Scientist: How does an antibody grip a surface where greasy side chains lie among charged ones and exposed loop backbone? That is the problem at this site on an OsmC family protein from Paenibacillaceae.

The target is: MISVLWSNHSYTVNSDNTYEAPAGARQSPMDILCESLGMCIAVSLVRLMGDAGLDSNLLTVEVVPHKAHGGAPRVENMNVSVIFPGALSTEIKEKLLLQASRVCTIGNTLKRGSEITYEIKP

The starting antibody Fv is: VH: EVQLVQSGAEVKKPGASVKVSCKASGYTFTDHNIHWVRQAPGQGLEWIGGINPKYGRTVYRRKFQGRVTMTADTSTSTVYMELSSLRSEDTAVYYCARVGEGMELDVWGQGTLVTVSS VL: DVQVTQSPSSLSASVGDRVTITCRSSQSIKNEILSLLLSWYLHKPGKAPQLLIYEASKRASGVPDRFSGSGSGTDFTLTISSLQPEDFATYYCMQNSEYNSTFGQGTKVEIK

Backbone model:
Amino acid sequence: MISVLWSNHSYTVNSDNTYEAPAGARQSPMDILCESLGMCIAVSLVRLMGDAGLDSNLLTVEVVPHKAHGGAPRVENMNVSVIFPGALSTEIKEKLLLQASRVCTIGNTLKRGSEITYEIKP
Amino acid sequence: EVQLVQSGAEVKKPGASVKVSCKASGYTFTDHNIHWVRQAPGQGLEWIGGINPKYGRTVYRRKFQGRVTMTADTSTSTVYMELSSLRSEDTAVYYCARVGEGMELDVWGQGTLVTVSS
Amino acid sequence: DVQVTQSPSSLSASVGDRVTITCRSSQSIKNEILSLLLSWYLHKPGKAPQLLIYEASKRASGVPDRFSGSGSGTDFTLTISSLQPEDFATYYCMQNSEYNSTFGQGTKVEIK
């Protein structure tokens, strides 16, 4: 699980270290993927909340990946959970998350897929 | 029962300051922001600003920036609004109000009349 | 800064009439959340204001169902389906936005 916390005008990212980092790396590729999505949603929510005059301090976004059961190795789905600070109605929270998901480039890319091409450099 | 109880009426001279209190009861004080609203004689409602009592964070309408200070005391569940450099146009009834989950003002204090006269 | 304009400034009506008050915000429609951050209040002389409608269309606890709110974007409406003698008052909308909350100038409803 990756957790992204927005507090005091900065983002803090924590991992439960479910996925082991390769030698010489600080994070596993799975943690980097989850962090990218979590950060994208968090940044989008912070902007949307600020534009609406809502306090976003202590906003938390959690991302849990679920690997495919069979077939090629891939992430089959990713669960994004959001903990909103303060006392906001469920309708406001749902609208915020819907809007954030619509503007999140990483989330849109993961949902639609990207064409990937390879080249070898000298 | 959720209640906001304000301090009593005040009479001030131009240039003075006033500090109005708002004591909350019947809910967890730190779970809701408190806003301040005033109404001058013959005028509509005017929003002044608000405070998050958990963190002491404030927001003030630009018109009042530099003249208003809001504070919270969690040990007494009380919010204070201080308005300085008073003018005759600051004569008004001042209300505190609790902020609900949709940013609405769901519970109001009884109002505090502040009169500024020479 | 956001400006909020109510219409009409005053009206006279009879008991049983349908009354409509509008509120228009000068805000950008860039953020759809703002259409949920509008509330309506009733204010009588000598009393604190009273919440009627929050989140544009939700009635507050204890508010009779003759009061309804509607609208989206920048245009909002408070409707009183059958005006009662106790409904004479001044009505205000309030829009929450970045950096402040703004009240409309008010609509005074007088019973003929």

Colleague: Every structure and outcome here is computed, and none has experimental support. H: and L: mark the binder's heavy and light chains, target residues have no prefix, and numbering is sequential along each chain. The parent is the best design so far.

Scientist: Take H:R57N+H:E101S+L:N31K. H:R57 hydrogen-bonds to N8 and N57, H:E101 lies along A87, L88 and S89, and L:N31 bonds to the L48 backbone. Gain, loss or no change?

Colleague: A predicted loss. The mutant has no reliable docking, so the damage cannot be traced to any one substitution.

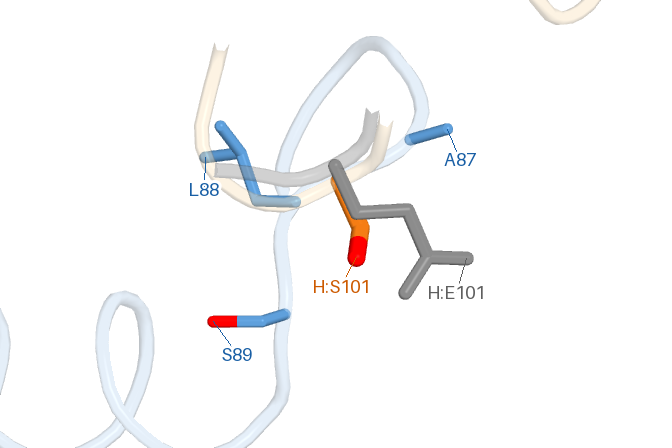
H:E101S is shown beside A87, L88 and S89, with the old side chain gray, the new one orange and target residues blue. In every panel, a dashed line is a polar contact in that particular model; some don't hold up in repeat predictions, and the text doesn't count them.

Scientist: H:M103 rests against L54. Does the antibody bind better with H:M103G?

Colleague: No, it is predicted to bind worse, and its placement is uncertain. Glycine probably leaves a gap where methionine covers the target's leucine.

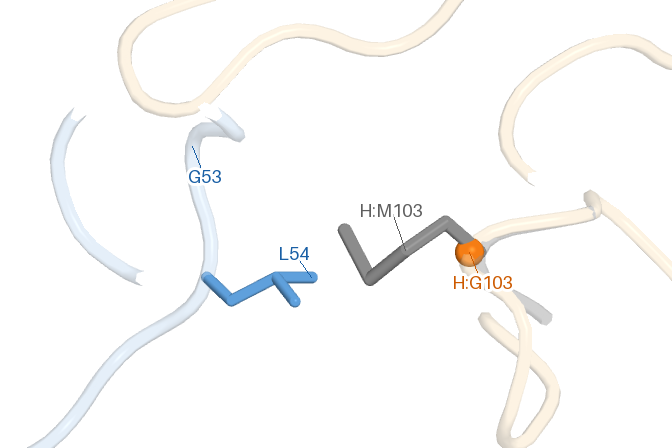
H:M103G is overlaid on the parent's pose near G53 and L54.

Scientist: In L:I33V+L:E98Q, the original isoleucine touches A52, K95 and L96, and the glutamate sits against D51. Would this mutant bind less well than the parent?

Colleague: No, it is expected to bind better, and becomes the parent. L:V33 contacts I92, K95 and L96, and backbone hydrogen bonds link it, L:K30 and L:E32 to Q99. L:Q98 pairs backbones with D51. Removing repulsion between two acids may help, as may a better-seated loop.

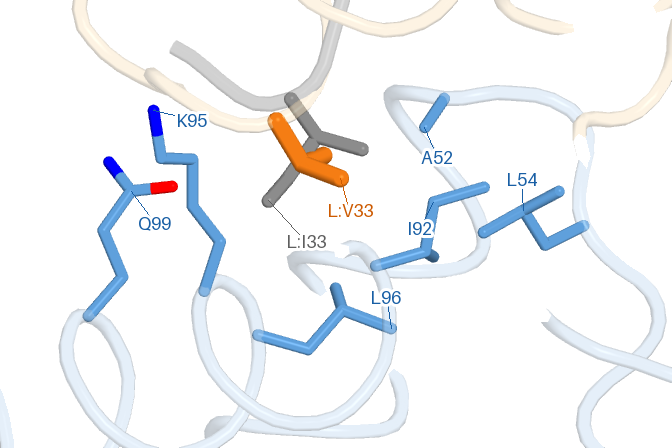
L:I33V is shown with A52, L54, I92, K95, L96 and Q99.

Scientist: H:N33 has no lasting target contact. Is H:N33Y predicted to strengthen or weaken binding?

Colleague: To weaken it greatly. No dependable complex emerges, and the contacts do not explain why.

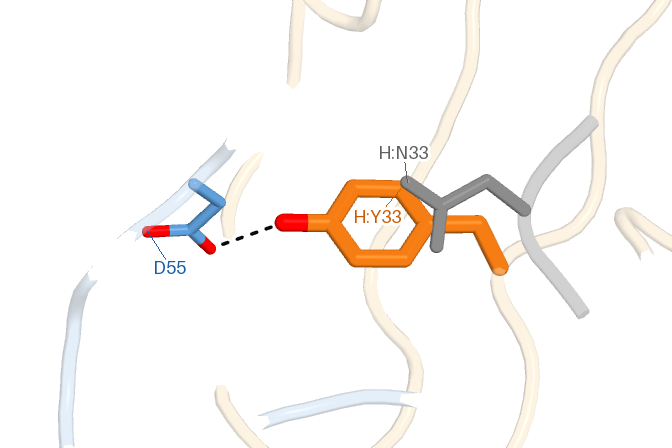
H:N33Y is shown near D55.

Scientist: Consider H:D31L+L:K58S+L:N96L. H:D31 grazes A87, L:K58 forms a salt bridge with E91, and L:N96 brushes A52 and L54. Gain, loss or no change?

Colleague: A large predicted loss, with no clear binding geometry. Breaking the salt bridge or replacing the polar L:N96 could be responsible, but neither is isolated.

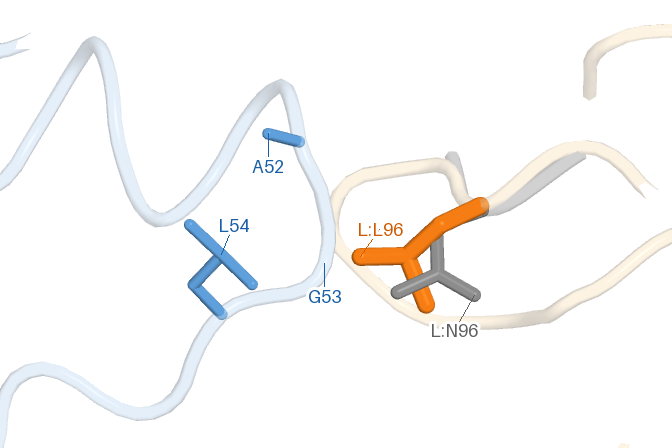
L:N96L is overlaid on the parent's pose near A52, G53 and L54.

Scientist: Back to the methionine against L54. Does the antibody bind better with H:M103L?

Colleague: Yes, predicted binding improves, and this becomes the parent. Leucine keeps the L54 contact, while L:Q98 now touches L54 and bonds to the backbones of G53 and D55. A compact, less flexible hydrophobe plausibly helps the neighboring loop settle.

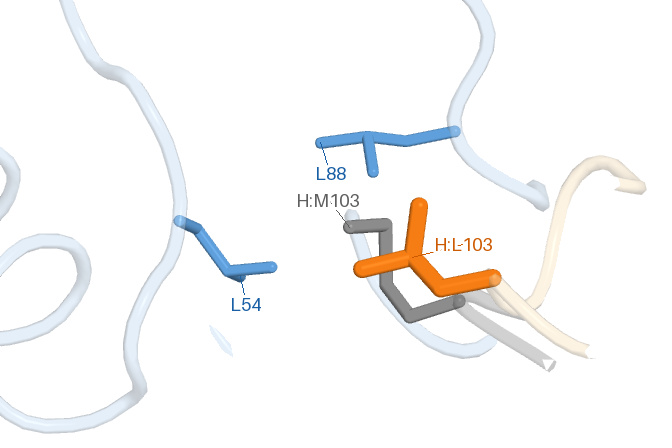
H:M103L is shown with L54 and L88.

Scientist: In H:H32F+L:N96L+L:Y99K, the histidine has no stable contact, the asparagine skims A52, and the tyrosine covers G53, L54 and D55, hydrogen-bonding to D55. Would this mutant bind less well?

Colleague: Yes, far less well by prediction, and it cannot be placed reliably. L:N96L now appears in two large losses, which makes it a suspect.

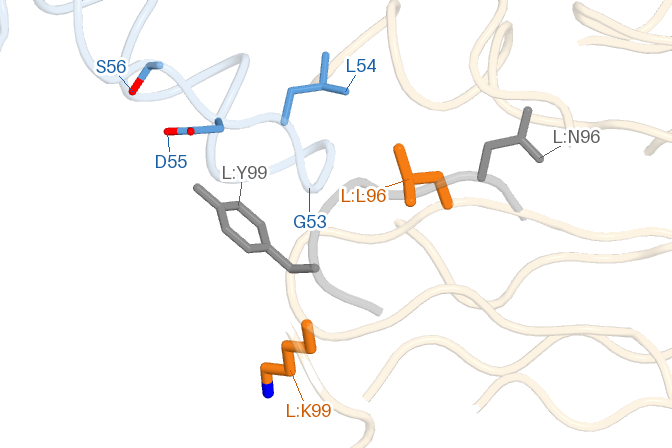
L:Y99K+L:N96L is overlaid on the parent's pose near G53, L54, D55 and S56.

Scientist: H:H32F+L:Y99K+L:S101G replaces the same histidine and tyrosine, plus a serine with no regular contact. Is it predicted to strengthen or weaken binding?

Colleague: To strengthen it, and all three substitutions carry forward. L:K99 touches G53 and D55 and pairs backbones with G53. L:S97 also reaches G53, though L:L37 loses L54, and neither H:F32 nor L:G101 makes steady contact. This casts more suspicion on L:N96L, although the glycine could instead be helping the loop bend.

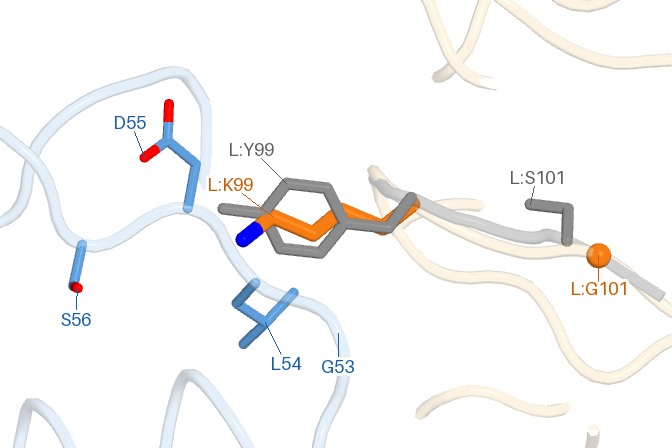
L:Y99K+L:S101G is shown with G53, L54, D55 and S56.

Scientist: For L:L34W+L:L36I, the first leucine sits on A52 and the second against E91, I92 and K95. Gain, loss or no change?

Colleague: A large computed loss, leaving the docking unresolved. Tryptophan may be too bulky, or isoleucine's branch near the backbone may fit the helix surface poorly.

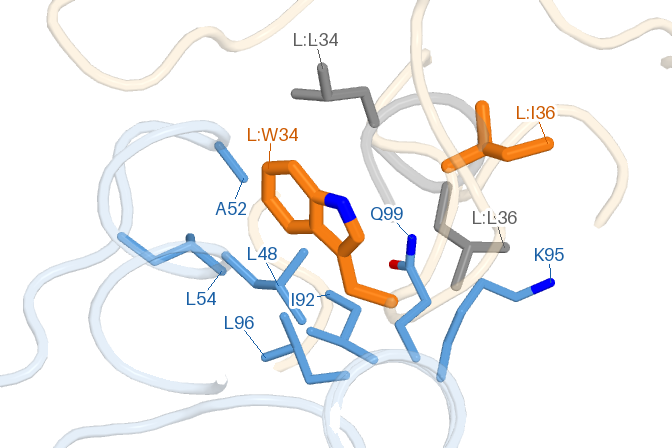
L:L34W+L:L36I is overlaid on the parent's pose near L48, A52, L54, I92, K95, L96 and Q99.

Scientist: H:D31 grazes A87, H:R57 now forms a salt bridge with D55, and H:G102 brushes S89 and I92. Does the antibody bind better with H:D31I+H:R57G+H:G102R?

Colleague: No, it is predicted to bind worse. H:I31 and H:R102 make only the same glancing contacts, and the salt bridge disappears. L:V33 and L:L37 lose I92, and L:E32 loses its backbone bond to Q99, suggesting that the light chain is nudged out of place.

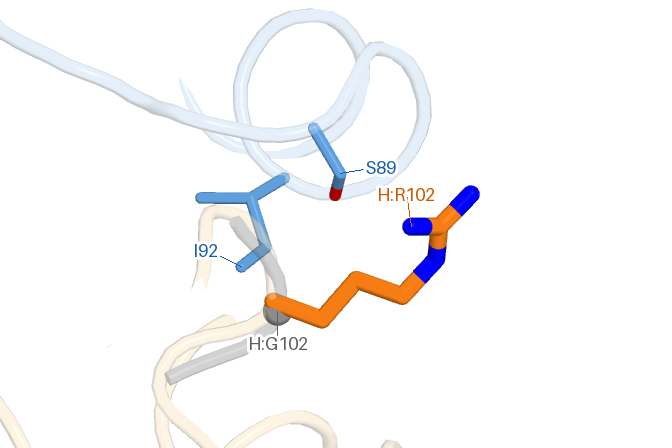
H:G102R is shown beside S89 and I92.

Scientist: Consider H:E101Y+L:S97H+L:Q98R. H:E101 lies along A87 to S89, pairing backbones with S89. L:S97 and L:Q98 both bond to G53, and L:Q98 also engages L54 and D55. Would this mutant bind less well?

Colleague: Yes, modelled binding is much poorer, with no trustworthy arrangement. Three larger side chains may crowd loops that must come close for backbone bonding.

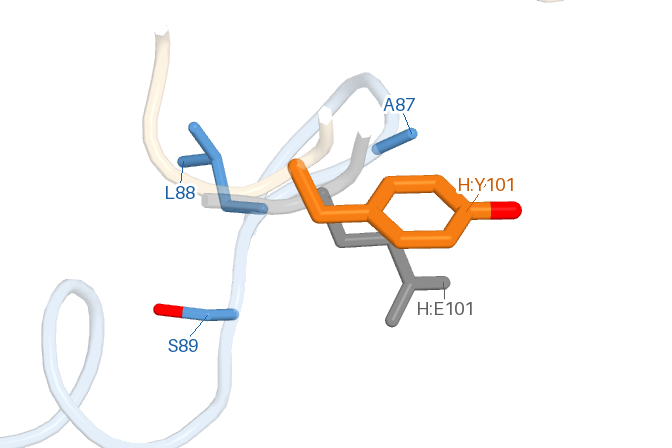
H:E101Y is shown with A87, L88 and S89.

Scientist: H:E101V+L:N31L replaces that same glutamate and an asparagine bonded to D51 and the L48 backbone. Is it predicted to strengthen or weaken binding?

Colleague: Neither; predicted binding is about the same, so the parent stays. H:V101 keeps the glutamate's contacts, including the S89 backbone bond, suggesting that the charge is dispensable. L:L31 rests against L48, D51 and A52. H:L103 gains I92 while L:V33 loses its Q99 bond, so the changes may cancel.

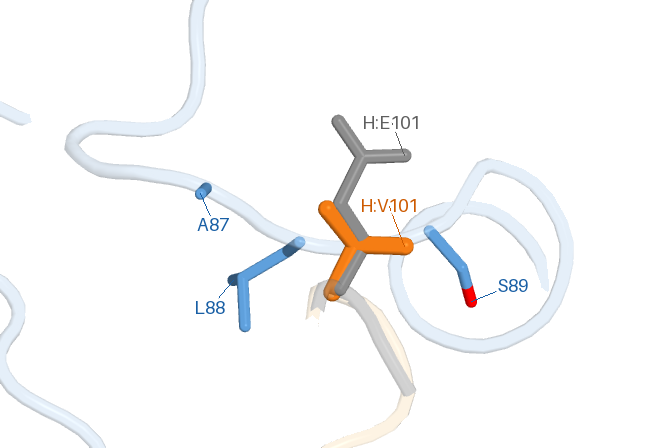
H:E101V is shown with A87, L88 and S89.

Scientist: In H:L103I+L:L36D, the heavy-chain leucine touches L54, and the light-chain one E91, I92 and K95. Gain, loss or no change?

Colleague: A large predicted loss, without a convincing complex. Aspartate would bring a negative charge near E91 and strip hydrophobic cover from I92, though isoleucine's shape may also hurt.

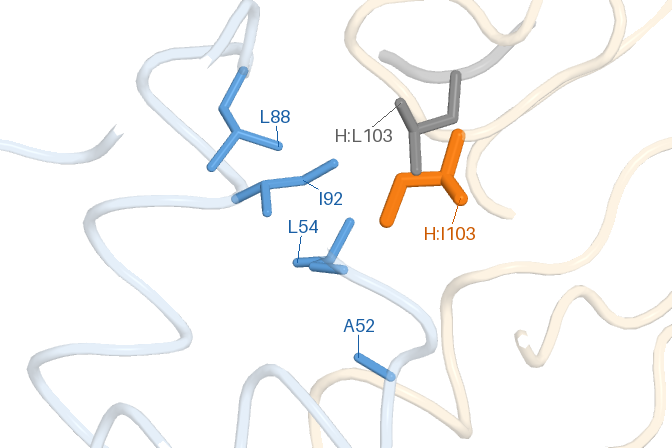
H:L103I is shown with A52, L54, L88 and I92.

Scientist: L:L34 sits on A52. Does the antibody bind better with L:L34G?

Colleague: No, it is predicted to bind far worse, and its position is uncertain. This lone substitution shows that the leucine matters, probably by covering A52 or holding its loop in shape.

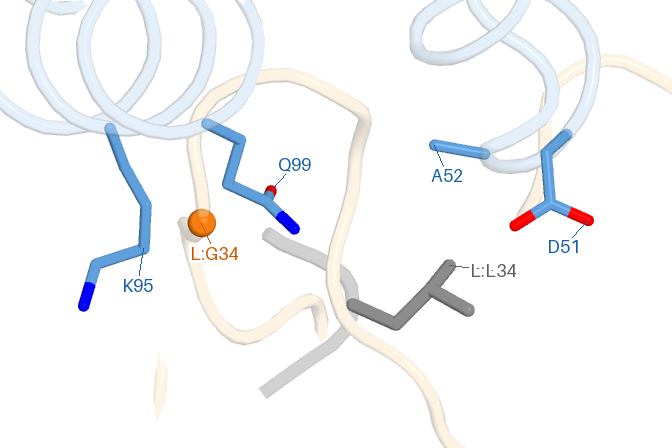
L:L34G is overlaid on the parent's pose near D51, A52, K95 and Q99.

Scientist: For H:E101Q+L:V33N, the glutamate lies along A87 to S89, while the valine touches I92 and L96 and bonds to Q99 through its backbone. Would this mutant bind less well?

Colleague: Yes, expected binding falls sharply, and no reliable docking remains. Glutamine is a mild change, so the likelier cause is a polar asparagine facing hydrophobic side chains.

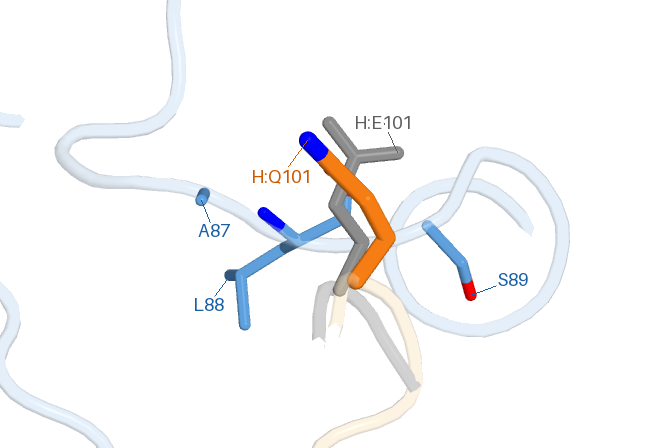
H:E101Q is overlaid on the parent's pose near A87, L88 and S89.

Scientist: H:N33 still lacks a lasting contact, and H:Y55 just grazes L58. Is H:N33Y+H:Y55T predicted to strengthen or weaken binding?

Colleague: To strengthen it, and both substitutions are kept. H:Y33 hydrogen-bonds to D55, which loses its salt bridge with H:R57. H:T55 makes no steady contact, and H:L103 gains I92. Since H:N33Y alone fares very badly in an earlier parent, context evidently matters. The smaller threonine may make room, or the intervening substitutions may position the ring differently.

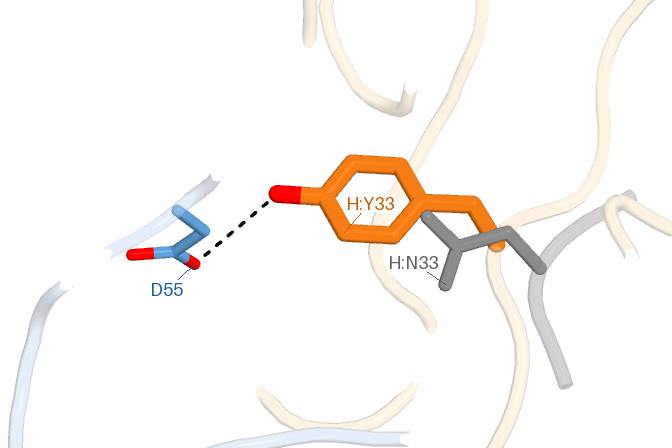
H:N33Y is shown beside D55.

Scientist: Which design is best overall?

Colleague: That one, carrying H:H32F+H:N33Y+H:Y55T+H:M103L+L:I33V+L:E98Q+L:Y99K+L:S101G. It is predicted to bind far better than the start, with moderate confidence in its interface.

Its sequence is: VH: EVQLVQSGAEVKKPGASVKVSCKASGYTFTDFYIHWVRQAPGQGLEWIGGINPKTGRTVYRRKFQGRVTMTADTSTSTVYMELSSLRSEDTAVYYCARVGEGLELDVWGQGTLVTVSS VL: DVQVTQSPSSLSASVGDRVTITCRSSQSIKNEVLSLLLSWYLHKPGKAPQLLIYEASKRASGVPDRFSGSGSGTDFTLTISSLQPEDFATYYCMQNSQKNGTFGQGTKVEIK

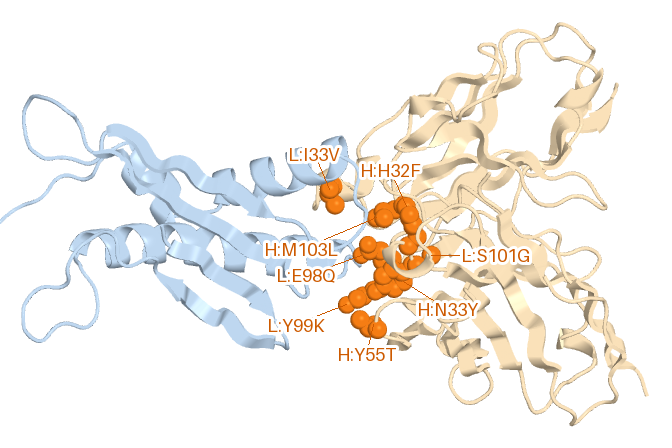
The final complex shows the target in pale blue and the binder in pale orange, with side chains that differ from the start as orange spheres.

Scientist: So what does this target want from a binder?

Colleague: The predictions favor a center of modest aliphatic side chains. H:L103 meets L54, L88 and I92, L:L34 covers A52, and L:V33, L:L36 and L:L37 gather around I92.

Around that center, they favor hydrogen bonds to exposed backbone. L:S97, L:Q98 and L:K99 grip the G53 loop, while H:E101 pairs with S89, a role that valine can also fill. The preferred design keeps L:K58 opposite E91, has neutral L:Q98 in place of an acid near D51, and offers H:Y33 to D55, though that tyrosine is favored only alongside other substitutions.

They argue directly against glycine in place of H:L103 or L:L34. Less certainly, because the substitutions come in groups, they disfavor polar replacements for L:V33 or L:L36, leucine in place of L:N96, and added bulk where the loops approach the target's backbone.